Engineer: The target is a bacterial dTDP-4-dehydrorhamnose 3,5-epimerase: MMKIVATAIPGCYQIITDIRRDDRGSFVKVFHEDIFREHGLATDFREEYYSTSQRNVIRGLHFQTPPHDHAKLVYCTHGAVMDVALDLRKGSPMYGQHITLELSAENGHMLYLPAGLAHGFCSLSDQSLMVYKVTTTYAPNNDGGVLWNSAGIAWPVQDPVMSPRDGTFPALAAFDSPFVYAANAGAGA

The starting nanobody, numbered sequentially along its chain, is: EVQLVESGGGLVQPGGSLRLSCAASGFTLKLYWMSWVRQAPGKGLEWIGRIFVSGYTDYNPSLQSLVTISRDNSKNTLYLQMNSLRAEDTATYYCARIDVSGGGGFDYWGQGTTVTVSS

In silico complex, binder last:
Amino acid sequence: MMKIVATAIPGCYQIITDIRRDDRGSFVKVFHEDIFREHGLATDFREEYYSTSQRNVIRGLHFQTPPHDHAKLVYCTHGAVMDVALDLRKGSPMYGQHITLELSAENGHMLYLPAGLAHGFCSLSDQSLMVYKVTTTYAPNNDGGVLWNSAGIAWPVQDPVMSPRDGTFPALAAFDSPFVYAANAGAGA
Amino acid sequence: EVQLVESGGGLVQPGGSLRLSCAASGFTLKLYWMSWVRQAPGKGLEWIGRIFVSGYTDYNPSLQSLVTISRDNSKNTLYLQMNSLRAEDTATYYCARIDVSGGGGFDYWGQGTTVTVSS
């Protein structure tokens, strides 16, 4: 009984999984092609990876640019994070605005991001494991971002642990977005 | 029906301590981000801090040495511990539920409890 819940950002969805628990542990189905297709979500995930992060690490805000832009499905299998999506699609009613939510192993929630959103998170636990599925493979010349503290995001830390690269992205106010909003762009059909 | 009811306010001397309570009904408190906010007489709202579902807490930097947010999930109750109180901490204190699905604002507020710091 996977539930697809709209967020304030068009085409960006919170996905509530059906966690099945018994004496052995838990089982969580994270991707089901028919369910995703029926809700107009992308099904052609081409690459998957994961990261582990210590408490107060921030990663983001990341995207890939056209023609290597992609939808992204993210979830947390150990620990908890404050997850963030920032809408960078020119013409979107939510351009330059973001949403936040908690993704955790305990809640089994996921975030689906259409192409044209930047993604980031802050680790809320001593260890967090984030899994990512994307609809295009890594394209290093198209890999980019927006500066983490330039979008009005109420991060829970003021002096996070970050990669040097994540600290060098342009501020949102100086960012010339290559993404364009279309009514069905976020659905991934 | 979702309700939040604050209590524990009153008169306290400077340097004193006070613990405020926020009894939640109509929802399971531990499944939501929760926040404390205050409003001093004649002033705007001031954010105090929040607690995440995981139990992680963060605070307004100007208040973080004075306050601690906690919860008791068996009582469905949120707490605000305040220490070393000053006259400027005189305010009405509110708990609020954060609506992460609806863009991150506060969707339910309590009626508030008033704290007066005076000798």

Analyst: All the structures and binding outcomes we discuss are computed predictions, not measurements.

Engineer: What does Tyr56 to Arg do in the binder's CDR2?

Analyst: It is expected to hurt badly. Tyrosine lies against the target's Arg55, Leu124 and Pro156 and hydrogen-bonds to its Asn56, whereas the variant has no reliable pose. Losing the ring and bringing a positive charge near that arginine may both contribute.

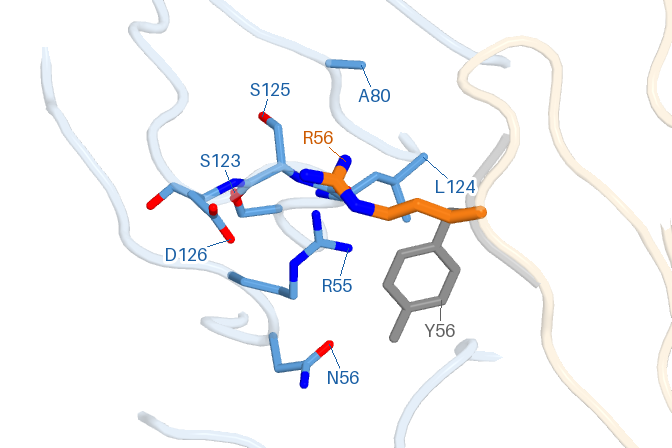
Tyr56 to Arg is overlaid on the incumbent's pose near target Arg55, Asn56 and Leu124, with the old side chain gray, the new one orange and the target's residues blue. Here and below, any dashes link polar atoms that lie close in one sampled model; the discussion ignores those that don't recur across predictions.

Engineer: And an uncharged replacement, Tyr56 to Thr?

Analyst: That is a far poorer predicted binder, with no dependable placement. Threonine keeps a hydroxyl, but is probably too short to reproduce tyrosine's packing or reach target Asn56.

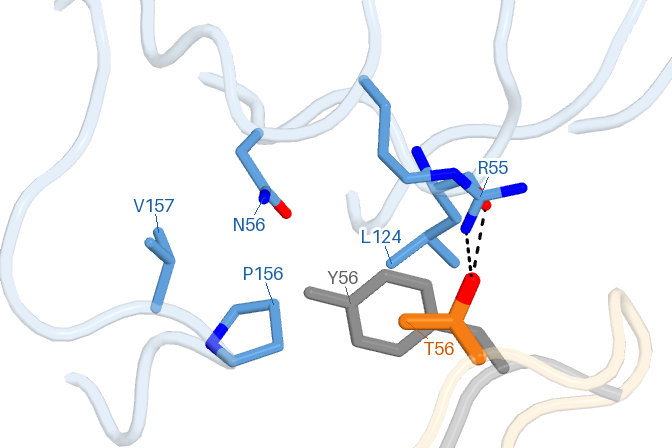
Tyr56 to Thr is shown with target Arg55, Asn56, Leu124 and Pro156.

Engineer: What about Arg50 to Asp, Phe52 to Met and Ser54 to Leu, all in CDR2?

Analyst: The variant is predicted to bind much more weakly. In the incumbent, Arg50 hydrogen-bonds to the backbone of target Ala154, Phe52 nestles against target Met82, Leu124 and Pro156, and Ser54 hydrogen-bonds to target Glu102. With all three changed, the pose is uncertain and the blame cannot be divided.

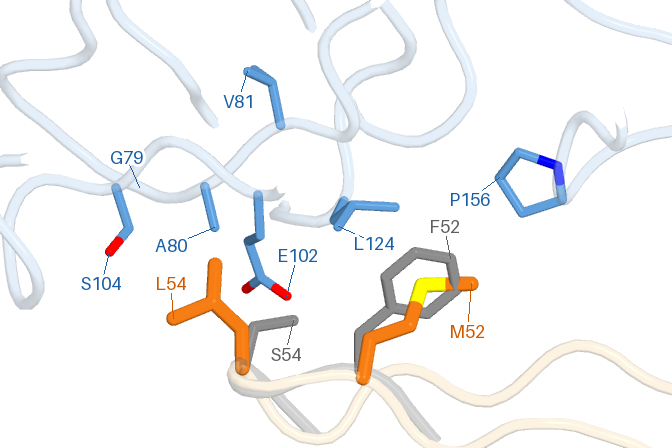
Ser54 to Leu and Phe52 to Met are overlaid on the incumbent's pose near target Glu102, Leu124 and Pro156.

Engineer: Suppose Val53 to Thr and Tyr56 to Phe come with Gly103 to Ser in CDR3?

Analyst: Together they are expected to hurt greatly, and no clear pose emerges. Val53 bonds to target Glu102 through its backbone, while Gly103 has no consistent contact. Removing the Tyr56 hydroxyl is a plausible cost, though this variant does not isolate it.

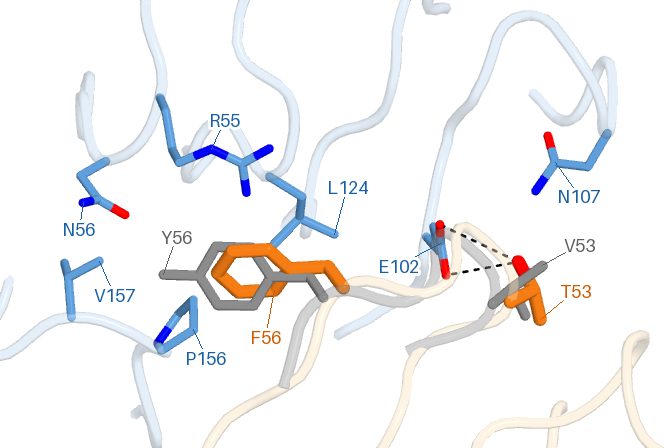
Tyr56 to Phe and Val53 to Thr appear with target Asn56, Glu102 and Leu124.

Engineer: How does Tyr56 to Lys fare?

Analyst: Predicted binding is far weaker, and the nanobody cannot be placed reliably. A flexible, positive chain seems a poor substitute for a flat ring beside target Arg55 and Leu124.

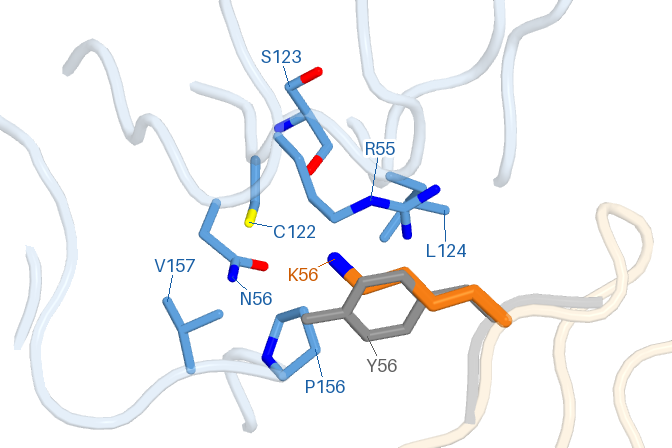
Tyr56 to Lys is superimposed on the incumbent's pose beside target Arg55, Asn56 and Leu124.

Engineer: Take one mutation in each CDR: Trp33 to Phe, Tyr56 to Trp and Ser101 to His.

Analyst: This is a much poorer predicted binder. Trp33 normally covers the target's Met82, Thr100, Leu101 and Glu102 and hydrogen-bonds to that glutamate, which a phenyl ring cannot do. Ser101 only grazes target Ala8, so the aromatic swaps are the likelier culprits, but there is no trustworthy pose to confirm it.

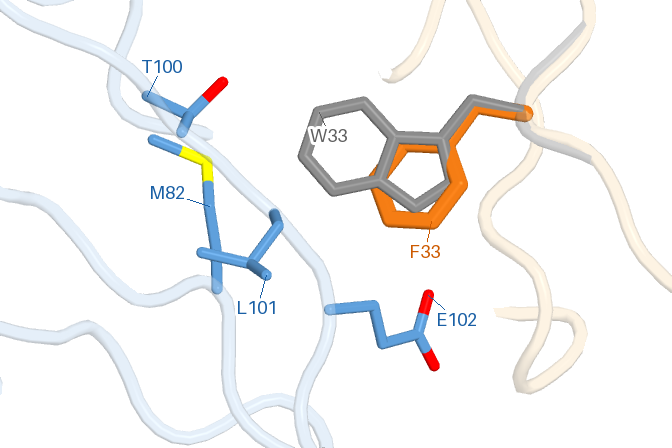
Trp33 to Phe is overlaid on the incumbent's pose against target Met82, Thr100, Leu101 and Glu102.

Engineer: What happens with Asp58 to Met in CDR2?

Analyst: It is expected to hurt severely. Aspartate rests against target Pro156, and with methionine the pose becomes doubtful. That contact alone does not explain so large a loss.

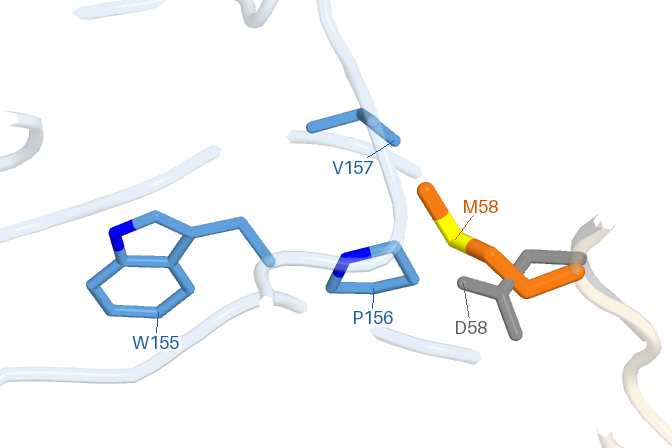
Asp58 to Met is laid onto the incumbent's pose near target Trp155, Pro156 and Val157.

Engineer: And Trp33 to Asn with Arg50 to Leu and Val53 to Leu?

Analyst: The combination is predicted to bind far more weakly, with no settled pose. It removes both the broad indole and the side chain that bonds to target Ala154, and either could matter. The starting design remains the incumbent.

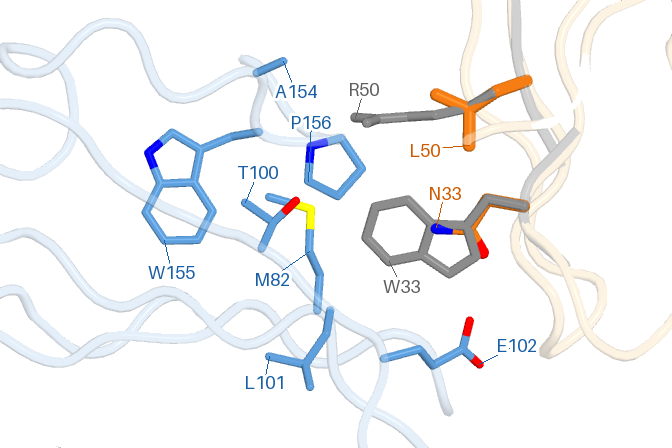
Trp33 to Asn and Arg50 to Leu are overlaid on the incumbent's pose near target Met82, Glu102 and Ala154.

Engineer: What does Ser101 to Leu do in CDR3?

Analyst: It is expected to help. Where serine just brushes target Ala8, leucine packs against target Thr7, suggesting that a larger nonpolar side chain buries surface that serine cannot reach. This variant becomes the incumbent.

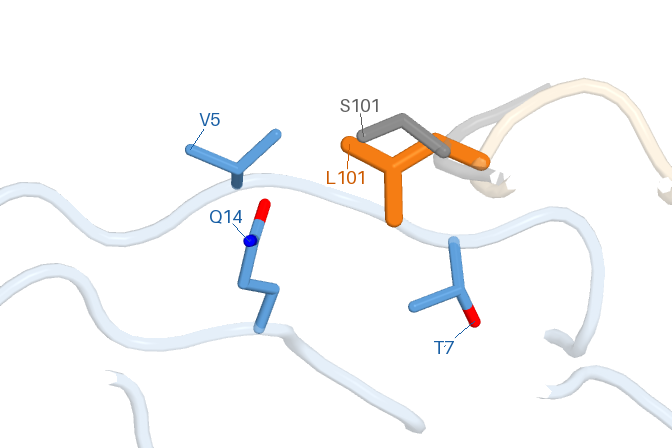
Ser101 to Leu is shown with target Val5, Thr7 and Gln14.

Engineer: And next door in the binder, Val100 to Thr?

Analyst: That is a better predicted binder, so the mutation is carried forward too. Valine skims target Thr100, while threonine lightly meets the target's Ile99, Thr100 and Leu101. A similarly sized but more polar group may suit a partly exposed spot, although such faint contacts do not establish the reason.

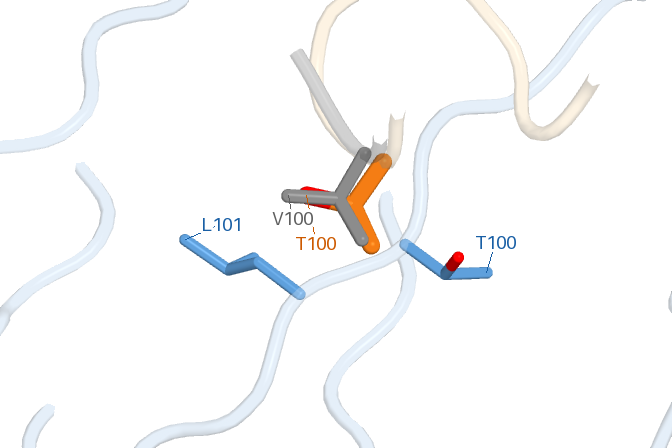
The binder's Val100 to Thr appears beside target Thr100 and Leu101.

Engineer: On that incumbent, what about Tyr56 to Phe alone?

Analyst: It is predicted to bind more weakly. The ring still sits against target Arg55, Leu124 and Pro156, but the hydrogen bond to target Asn56 disappears. Elsewhere, binder Pro61 gains contact with target Gln158, and binder Val53 stops packing against target Glu102. The ring seems to preserve the pose, with the hydroxyl adding something further.

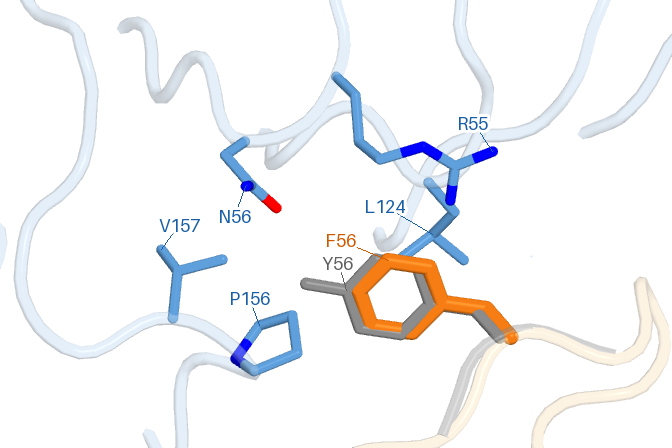
Tyr56 to Phe is drawn with target Arg55, Asn56, Leu124 and Pro156.

Engineer: How about Arg50 to Leu, Ser54 to His and Tyr56 to Val?

Analyst: They make a far poorer predicted binder, lacking a credible pose. The side chains that hydrogen-bond to target Ala154, Glu102 and Asn56 are all replaced, so no single mutation can be held responsible.

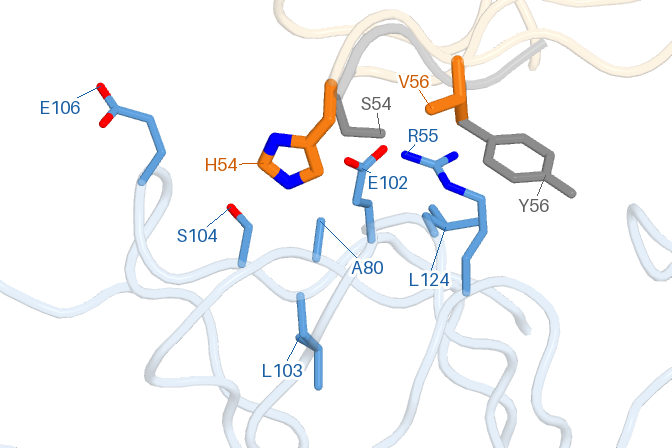
Tyr56 to Val and Ser54 to His are superimposed on the incumbent's pose near target Arg55, Glu102 and Leu124.

Engineer: What if the only mutation is Arg50 to Phe?

Analyst: Expected binding weakens sharply, and the placement becomes uncertain. Arginine can donate a hydrogen bond to the backbone of target Ala154, and phenylalanine cannot, which probably contributes.

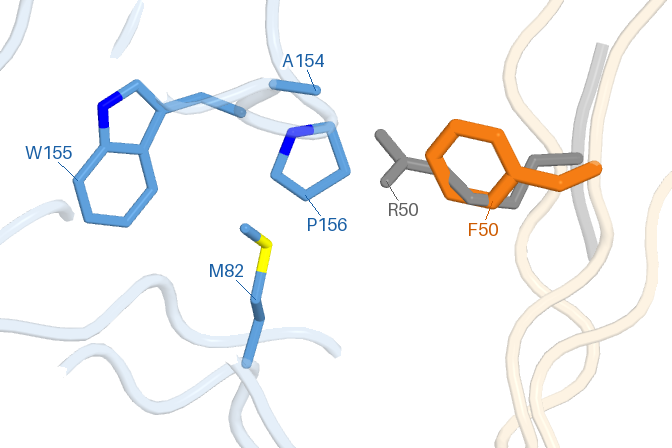
Arg50 to Phe appears with target Met82, Ala154, Trp155 and Pro156.

Engineer: And Trp33 to Tyr in CDR1?

Analyst: It is expected to hurt greatly, leaving no reliable pose. Tyrosine is aromatic and can donate a hydrogen bond, but its shape may not let it cover the patch around target Met82 while also meeting target Glu102.

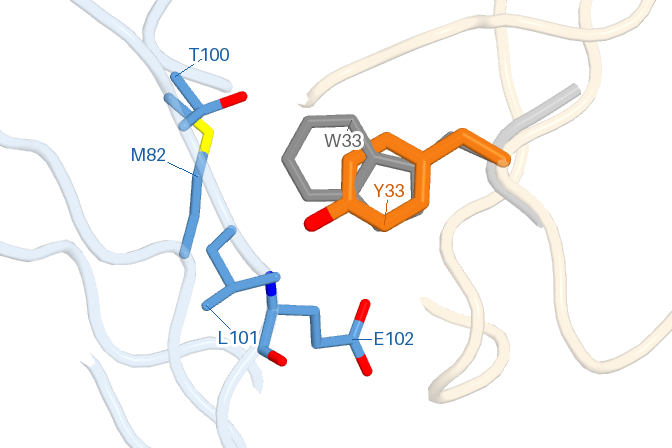
Trp33 to Tyr is shown against target Met82, Thr100, Leu101 and Glu102.

Engineer: What comes of Asp58 to Trp?

Analyst: The variant is predicted to bind much more weakly. Tryptophan extends the contact from target Pro156 to its Ala154 and Trp155, and binder Pro61 meets target Gln158. However, binder Arg50 loses its bond to target Ala154, and binder Val53 its packing against target Glu102. The added bulk appears to displace interactions worth more than it supplies.

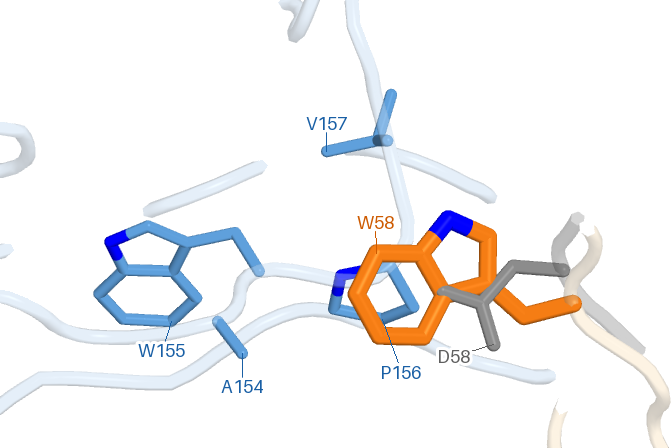
Asp58 to Trp is drawn beside target Ala154, Trp155 and Pro156.

Engineer: How does Trp33 to Asn do by itself?

Analyst: It gives a much poorer predicted binder, with an unresolved pose. Asparagine can still donate a hydrogen bond, but presumably has neither the reach to target Glu102 nor the indole's packing surface.

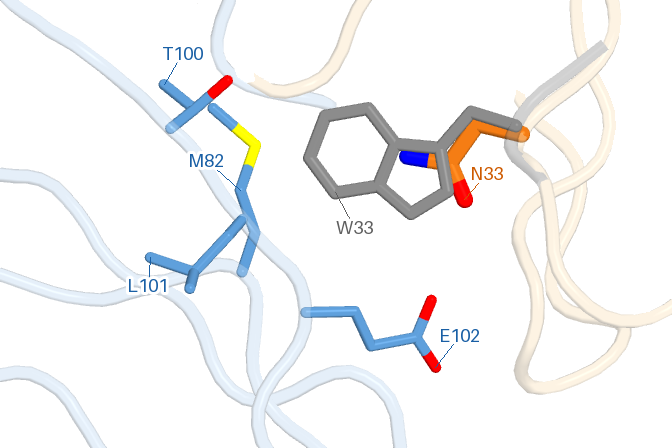
Trp33 to Asn is laid onto the incumbent's pose by target Met82, Thr100, Leu101 and Glu102.

Engineer: And Ser54 to Arg in CDR2?

Analyst: That is expected to hurt badly. Serine bonds to target Glu102 through both backbone and side chain, while the arginine variant has no convincing placement. The charge complements glutamate, but the long chain may not fit so close in.

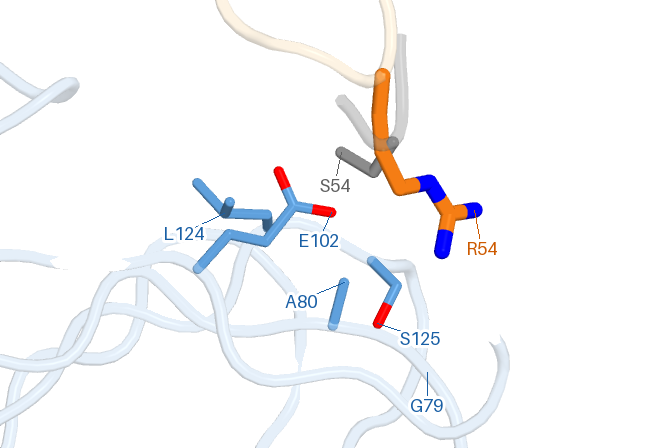
Ser54 to Arg is overlaid on the incumbent's pose near target Ala80, Glu102 and Leu124.

Engineer: What about Leu31 to Asp, Val53 to Gly and Gly102 to Lys, one in each CDR?

Analyst: This variant is predicted to bind more tightly and becomes the incumbent. Binder position 31 still has no persistent contact, and Lys102 only grazes target Ala8, as glycine does. Gly53 keeps the backbone bond to target Glu102 without valine's packing, and binder Ser54 loses its side-chain bond there. Meanwhile, binder Lys30 gains a salt bridge to target Glu106. That may outweigh the losses, but no one mutation can take the credit.

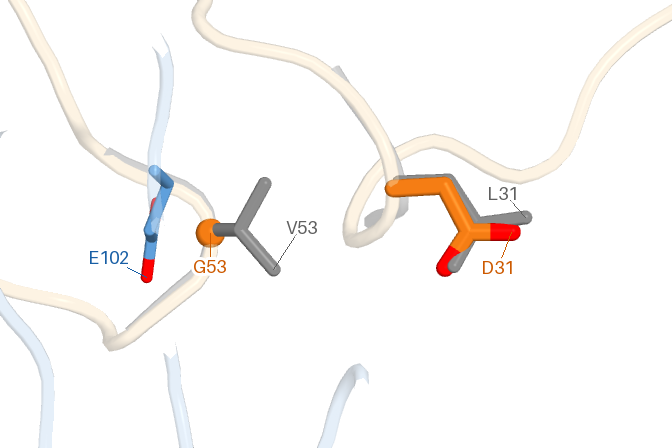
Val53 to Gly and Leu31 to Asp are shown with target Glu102.

Engineer: Which design comes out best overall?

Analyst: The one carrying Leu31 to Asp, Val53 to Gly, Val100 to Thr, Ser101 to Leu and Gly102 to Lys is a far better predicted binder than the start. In its confidently modelled interface, binder Leu101 lies against target Gln14 and shares a backbone-to-backbone hydrogen bond with target Ala8.

Its sequence is: EVQLVESGGGLVQPGGSLRLSCAASGFTLKDYWMSWVRQAPGKGLEWIGRIFGSGYTDYNPSLQSLVTISRDNSKNTLYLQMNSLRAEDTATYYCARIDTLKGGGFDYWGQGTTVTVSS

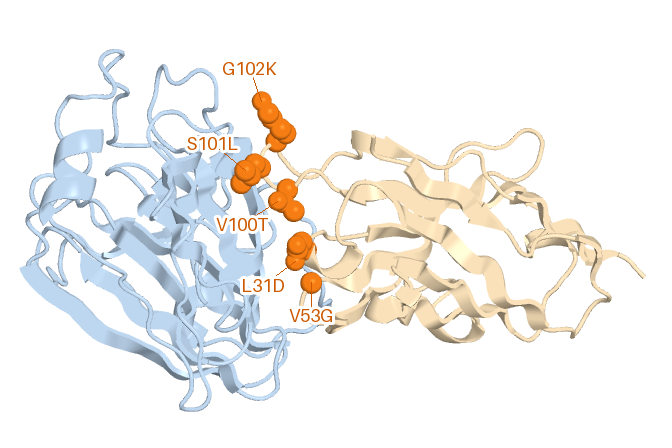
The whole complex shows the target in pale blue and the binder in pale orange, with side chains that differ from the start as orange spheres.

Engineer: So what does this target want from a binder?

Analyst: The predictions favor an aromatic core: Trp33 spanning target Met82 and Glu102, Phe52 against target Met82, Leu124 and Pro156, and Tyr56 offering both a ring and a hydroxyl for target Asn56. Phe52's role rests mainly on its contacts, since it is never changed alone.

Around that core, they favor Arg50 as a donor to target Ala154, Asp58 beside target Pro156, small residues at binder positions 53 and 54 presenting their backbones to target Glu102, and Lys30 pairing with target Glu106. In CDR3, they prefer a small polar threonine at 100 and a nonpolar leucine at 101. They disfavor replacing Trp33, Arg50 or Tyr56, even with a related ring at the aromatic positions, and putting long or bulky side chains at binder positions 54 and 58.